User: A proline on a strand, next to a short helix, marks this site on a TNT domain-containing protein from Paraburkholderia.

Target: MAESTTLEPGTLIDRFGNPTGTYTAPAGAPFNTRGLPTGAYDTPYNAYQVASPVTVQQSYVMPWFGSTTGIQFQLPQSVNSLLEQGVLAPVTLPNPPLK

Starting nanobody, numbered sequentially: QVQLVESGGGLVQAGGSLRLSCAASGFTVSSRAMWWYRQAPGKEREWVAAIKKGTNKGWYADSVKGRFTISRDNAKNTVYLQMNSLKPEDTAVYYCNVLLFRGGIVTGNYWGQGTQVTVSA

Structure prediction before any mutation:
Amino acid sequence: MAESTTLEPGTLIDRFGNPTGTYTAPAGAPFNTRGLPTGAYDTPYNAYQVASPVTVQQSYVMPWFGSTTGIQFQLPQSVNSLLEQGVLAPVTLPNPPLK
Amino acid sequence: QVQLVESGGGLVQAGGSLRLSCAASGFTVSSRAMWWYRQAPGKEREWVAAIKKGTNKGWYADSVKGRFTISRDNAKNTVYLQMNSLKPEDTAVYYCNVLLFRGGIVTGNYWGQGTQVTVSA
């Protein structure tokens, strides 16, 4: 069940995949909690920091293989749109999450 | 060619003020969101402030909110960080940052060389 929640400035989120998408997770969530196909691990990995409060749809990702359910945040616009507006700031994390 | 050059850093006593400048070339600051970051010795670079695309609306990390103000001067193609009520923990190299887009896709991520701010007790 998805709920509206507001991400406050300073919150870190991340994503595997092109920044044209809207789905993110709390930064560092293990890969297998994200509900992504295995090949997605080889896609670009990026992290972002919330600069302006942004309302997202928060939900649980249902795992397919008995892994722990992860949290996802669906952004109201693409990552690129929010970066272009300055709502998100780009950040670098030292390593992608574990598979 | 995109270039960002920070200036205005220096040594200041706690409680003092500094204004940092980020002079831009190769793009127009009015058309872009821009960010300030800082990095203290032995620490990771941290976000400080953002300025919204096309306006002087700014957003701030909690540690600087109420003390720092980001702004832009479109005629000088420059973004500023006004830093008031400085504390020793504000000591860091300060960097400005911009992302460039084409067709909604990031085509470049540019940083300046940084300017040192040192706040003595």
């Amino acid at each position: 069940m998805a709920e509206s929640t507001t991400l406050e400035p300073g919150t870190l989120i991340d994503r595997f995949g092109n920044p044209t998408g809207t789905y993110t997770a709390p930064a560092g969530a293990p890969f297998n909690t994200r509900g992504l196909p295995t090949g997605a691990y080889d896609t670009p990995y990026n992290a972002y920091q919330v600069a302006s409060p942004v309302t997202v749809q928060q939900s649980y990702v249902m795992p397919w293989f008995g892994s722990t359910t992860g949290i996802q945040f669906q952004l109201p616009q693409s990552v690129n749109s929010l970066l272009e507006q300055g709502v998100l700031a780009p950040v670098t994390l030292p390593n992608p999450p574990l598979k | 060619q995109v270039q960002l050059v920070e200036s205005g850093g220096g040594l200041v006593q706690a409680g003092g003020s500094l204004r940092l400048s980020c002079a831009a070339s190769g793009f127009t600051v009015s058309s872009r969101a821009m960010w300030w970051y800082r990095q203290a010795p032995g620490k990771e670079r941290e976000w400080v402030a953002a300025i919204k695309k096309g306006t002087n609306k700014g957003w701030y990390a909690d540690s600087v909110k109420g003390r720092f103000t980001i702004s832009r001067d479109n005629a000088k193609n420059t973004v500023y960080l006004q830093m008031n009520s400085l504390k020793p923990e504000d000591t860091a190299v300060y960097y400005c940052n911009v992302l460039l887009f084409r067709g909604g896709i990031v085509t470049g991520n540019y940083w300046g060389q940084g300017t040192q701010v040192t706040v003595s007790a």

How do they meet?

Reply: Every structure here is predicted, and the binding verdicts are computed from those models, not measured. The binder's Trp35 and Leu99 rest against that proline, Pro90, while Tyr37 hydrogen-bonds to its backbone. On the helix, the binder's Phe101 covers Asn80, Leu83 and Glu84, and its Lys53 forms a salt bridge with Glu84.

User: The first trial is A50Y/W59F in CDR2. Ala50 grazes the target's Ala51 and Gly86; Trp59 lies against both and hydrogen-bonds to Ser52. Will the binder engage more strongly?

Reply: No, far less strongly, by prediction. No reliable pose emerges. Tyrosine may crowd the loops, and phenylalanine cannot make that hydrogen bond.

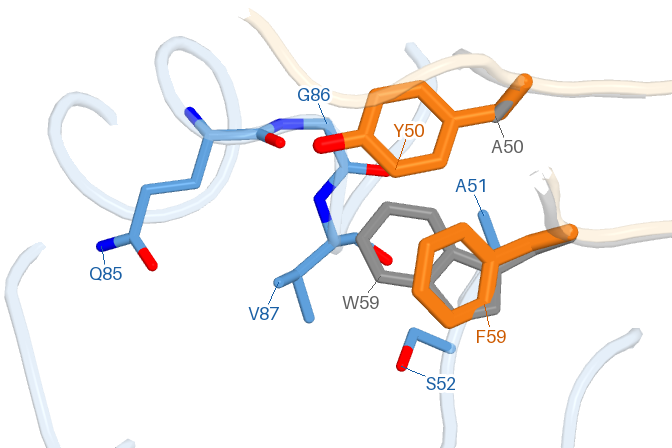
A50Y/W59F overlaid on the parent's pose near target Ala51, Ser52 and Gly86, with old side chains gray, new ones orange and target residues blue. Each close-up shows one of several predicted models, with close polar atoms joined by dashes; a bond that most other predictions lack is treated as absent in the text.

User: What happens with K57E/I105E/V106I? Lys57 has no steady contact, and the two CDR3 residues brush the target's Asn80.

Reply: Binding probably improves greatly, making this the parent. Ile106 now also brushes Leu83, and the binder's Lys53 settles against Glu84 and Gln85, although Trp59 loses its hydrogen bond. No single replacement can take the credit.

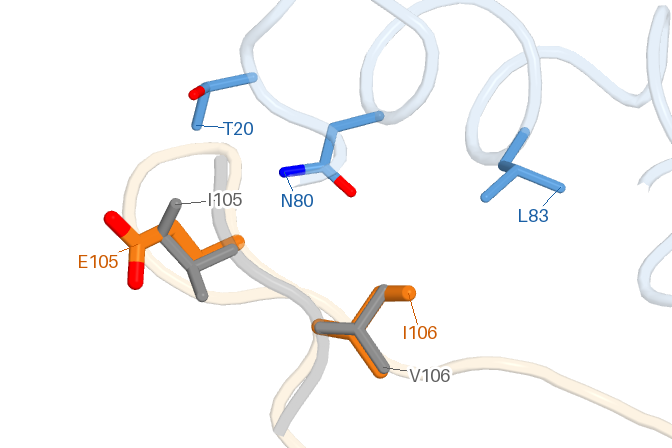
I105E/V106I near target Asn80 and Leu83.

User: Gly104's backbone hydrogen-bonds to the target's Asn80. Would G104S be worth keeping?

Reply: No, predicted binding declines. The bond survives, but the binder's Lys53 packs less against Glu84. Perhaps this loop needs glycine's flexibility.

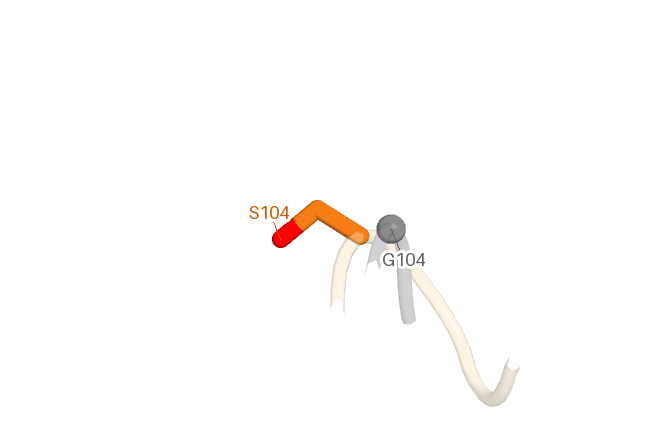
G104S, with no target residue close enough to draw.

User: Is K52E/E105I enhancing, neutral or detrimental? The binder's Lys52 skims Ser52 and Gln85 through Val87; Glu105 skims Asn80.

Reply: Detrimental in the model, despite a new hydrogen bond from Glu52 to the target's Ser52. Ile105 still only skims Asn80, so the contacts leave the decline unexplained.

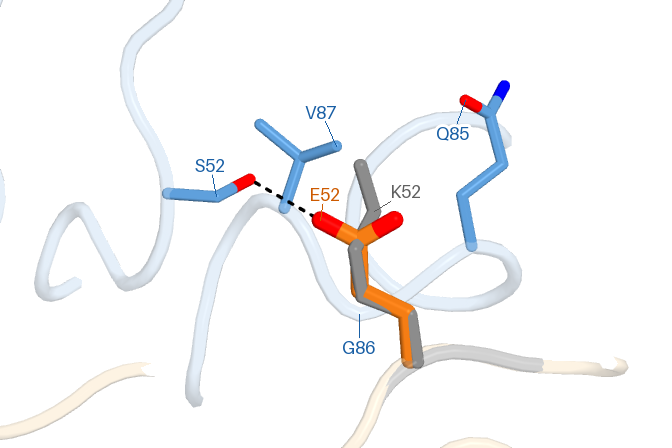
K52E beside target Ser52, Gln85, Gly86 and Val87.

User: Does L99F/G104R give better affinity than the parent? Leu99 sits against the target's Leu83 and Pro90, and Gly104 bonds to Asn80.

Reply: No, much poorer predicted affinity, with no dependable pose. Either larger side chain might disturb the fit of CDR3.

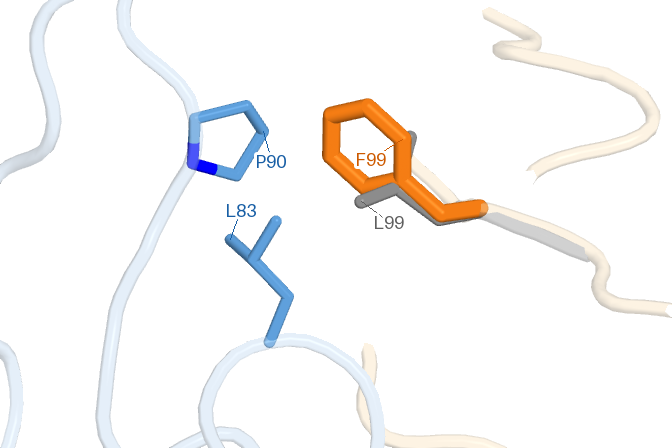
L99F overlaid on the parent's pose by target Leu83 and Pro90.

User: Trp59 now covers the target's Ala51, Ser52 and Pro53. Will W59L strengthen engagement?

Reply: No, it is expected to weaken sharply, and the model finds no convincing placement. Branched leucine may fit poorly where a flat ring lies.

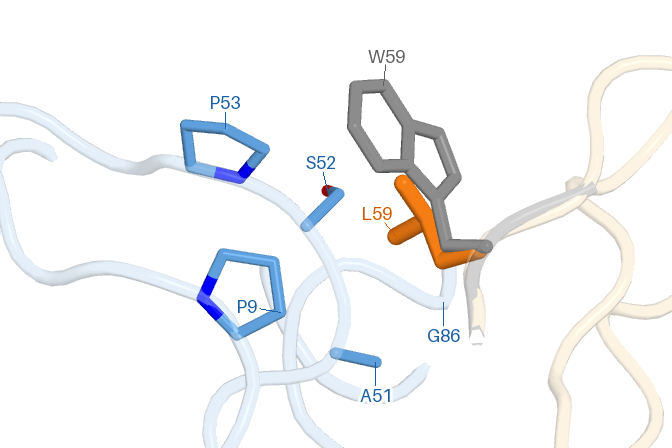
W59L overlaid on the parent's pose near target Ala51, Ser52 and Pro53.

User: What happens with G54N/W59G? Gly54 has no steady contact, and Trp59 covers that same loop.

Reply: Binding probably improves, and this becomes the parent. Asn54 makes no steady contact and Gly59 just grazes Ala51, but the binder's Trp35 regains packing on Leu83. Removing the ring may let the core seat better, though neither replacement is tested alone.

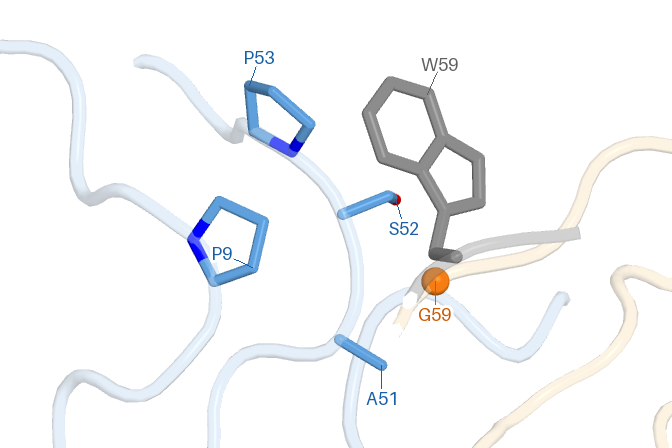
W59G beside target Ala51, Ser52 and Pro53.

User: Would A50F/F101Y/E105S be worth adopting? Ala50 grazes the target's Ala51 and Gly86, Phe101 covers the helix, and Glu105 brushes Asn80.

Reply: No, predicted binding falls steeply and the pose becomes uncertain. Both variants with a ring at position 50 behave this way, suggesting limited room, but each carries other replacements.

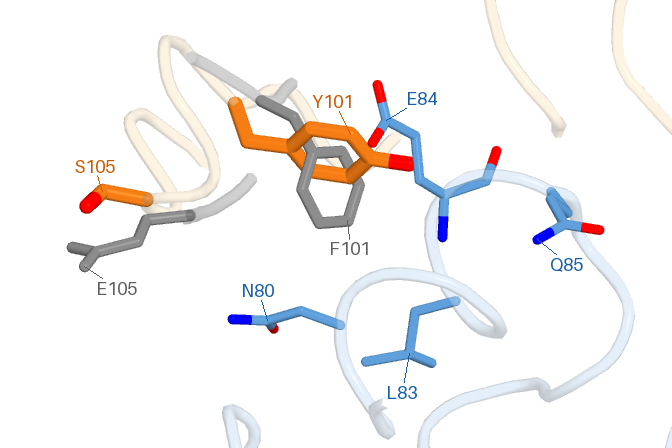
F101Y/E105S overlaid on the parent's pose by target Asn80, Leu83 and Glu84.

User: How would you classify E105P, at that light contact with Asn80?

Reply: Detrimental, as computed. The contact persists, so proline's rigid backbone may be constraining CDR3 unfavorably.

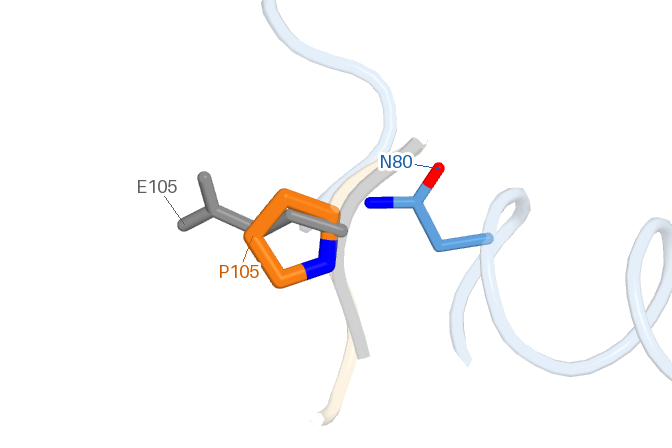
E105P near target Asn80.

User: Does F101Y/I106T improve affinity? Phe101 lies on the target's Asn80, Leu83 and Glu84, and Ile106 brushes the first two.

Reply: No, modelled affinity is far poorer. Tyr101 retains only Glu84, and Thr106 has no steady contact. Both add hydroxyls, which plausibly suit the greasy Leu83 surface badly.

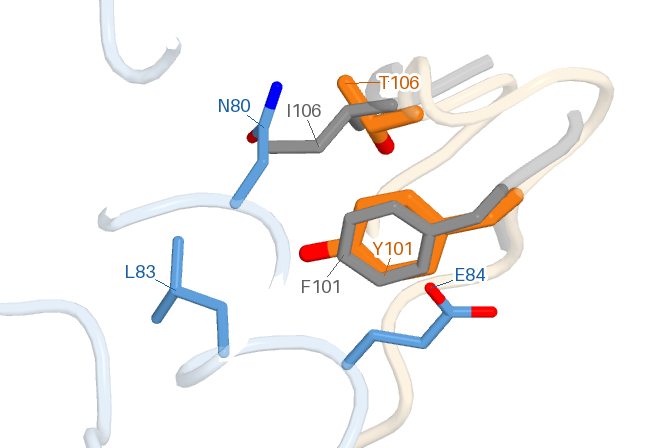
F101Y/I106T facing target Asn80, Leu83 and Glu84.

User: Gly59 grazes the target's Ala51, and Asn97 grazes Pro90. Will G59R/N97Q tighten engagement?

Reply: No, the prediction is much weaker. Arg59 packs against Ser52, Gly86 and Val87 and hydrogen-bonds to the backbones of Gln85 and Gly86, while Gln97 still grazes Pro90. However, the pose shifts and the binder's Lys53 loses its hold on Gln85, which may outweigh the gains.

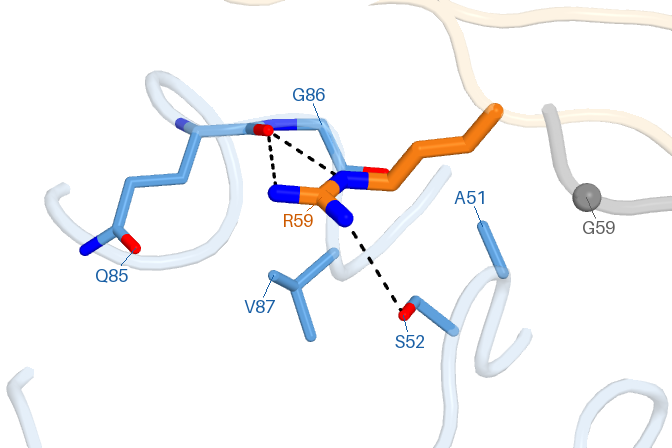
G59R near target Ser52, Gln85, Gly86 and Val87.

User: What happens with N97L alone, where Asn97 hardly reaches Pro90?

Reply: Binding probably improves, giving a new parent. Leu97 packs against the target's Pro90, whose nonpolar ring likely prefers a hydrocarbon neighbor to an amide.

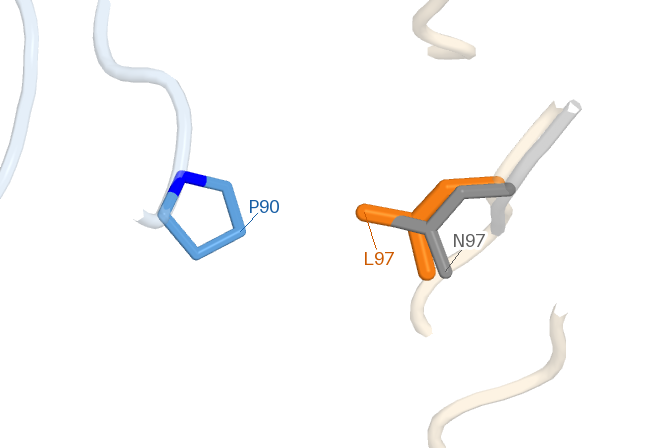
N97L beside target Pro90.

User: Would G59L be worth keeping, where glycine only grazes the target's Ala51?

Reply: No, computed binding drops heavily. Leu59 packs on Ala51 and Ser52, but the binder's Lys53 loses its packing and backbone bond with Gln85. As with arginine, filling this space seems to pull CDR2 out of place.

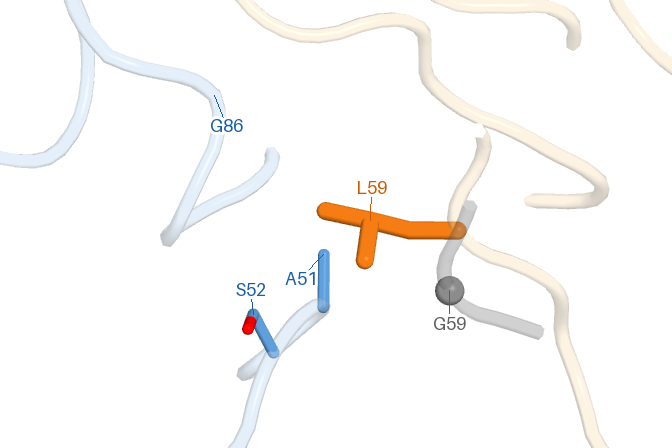
G59L near target Ala51, Ser52 and Gly86.

User: How does K52P/G59S/L99N classify? Lys52 and Gly59 skim the target's loops, and Leu99 rests on Leu83 and Pro90.

Reply: Strongly detrimental in prediction, with no trustworthy pose. Proline could distort CDR2, and asparagine gives up a hydrophobic contact, but the effects cannot be separated.

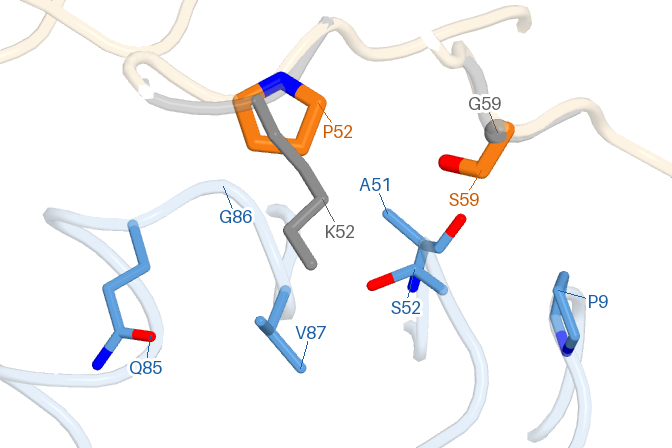
K52P/G59S overlaid on the parent's pose near target Ala51, Ser52 and Gln85.

User: Does T55S/T107I/N109E give better affinity? None of these positions steadily touches the target.

Reply: No, predicted affinity is about equal, and the parent stays. The new side chains make no steady contact either, which probably explains it.

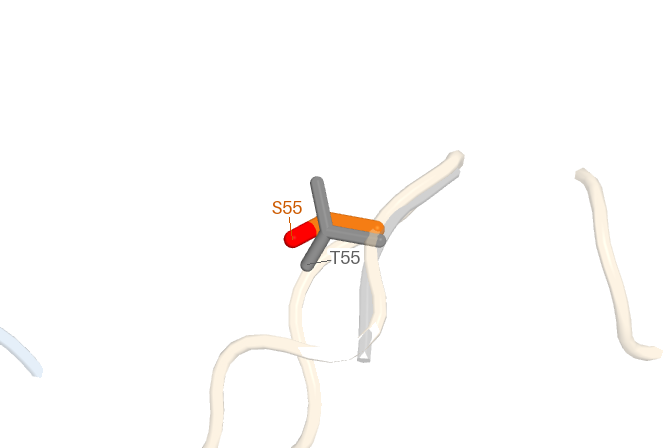
T55S, with no target residue within drawing range.

User: Will A33H/K53Q/I106H help the binder engage? Ala33 skims the target's Leu83 through Gly86, Lys53 holds Glu84 and Gln85, and Ile106 brushes Asn80 and Leu83.

Reply: No, modelled binding is far weaker, without a credible pose. Glutamine cannot form the salt bridge, and either histidine may crowd the helix.

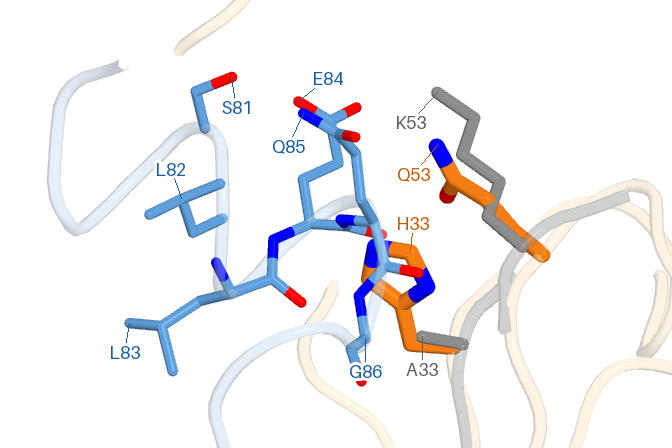
A33H/K53Q overlaid on the parent's pose near target Leu83, Glu84 and Gln85.

User: Which design is best overall, and what does this target want?

Reply: The best carries G54N/K57E/W59G/N97L/I105E/V106I, with a confidently modelled interface and far better predicted binding than the start.

Final sequence: QVQLVESGGGLVQAGGSLRLSCAASGFTVSSRAMWWYRQAPGKEREWVAAIKKNTNEGGYADSVKGRFTISRDNAKNTVYLQMNSLKPEDTAVYYCLVLLFRGGEITGNYWGQGTQVTVSA

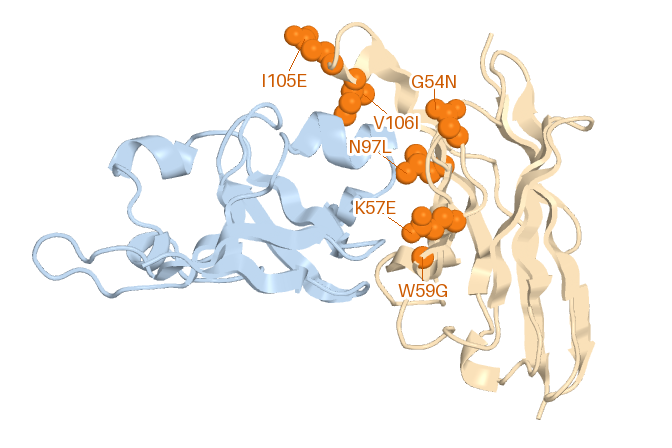
The final complex, with the target pale blue, the binder pale orange and side chains changed from the start as orange spheres.

The predictions favor nonpolar cover for the target's Leu83 and Pro90, supplied by the binder's Trp35, Leu97, Leu99 and Phe101. Trp47 lies over Gln49, Ala51 and Ala89. Trp35 and Tyr37 hydrogen-bond to the strand's backbone, although none of these last three binder residues is varied. On the helix, the models favor Lys53 pairing with Glu84 and gripping Gln85, and a glycine at binder position 104 bonding to Asn80.

They also favor keeping binder position 59 as glycine and, less certainly, positions 33 and 50 small. They disfavor serine at 104, proline at 105 and, in combined replacements, polar side chains at 99, 101 and 106. Extra contacts with the target's loops appear not to pay when they loosen the hold of Lys53.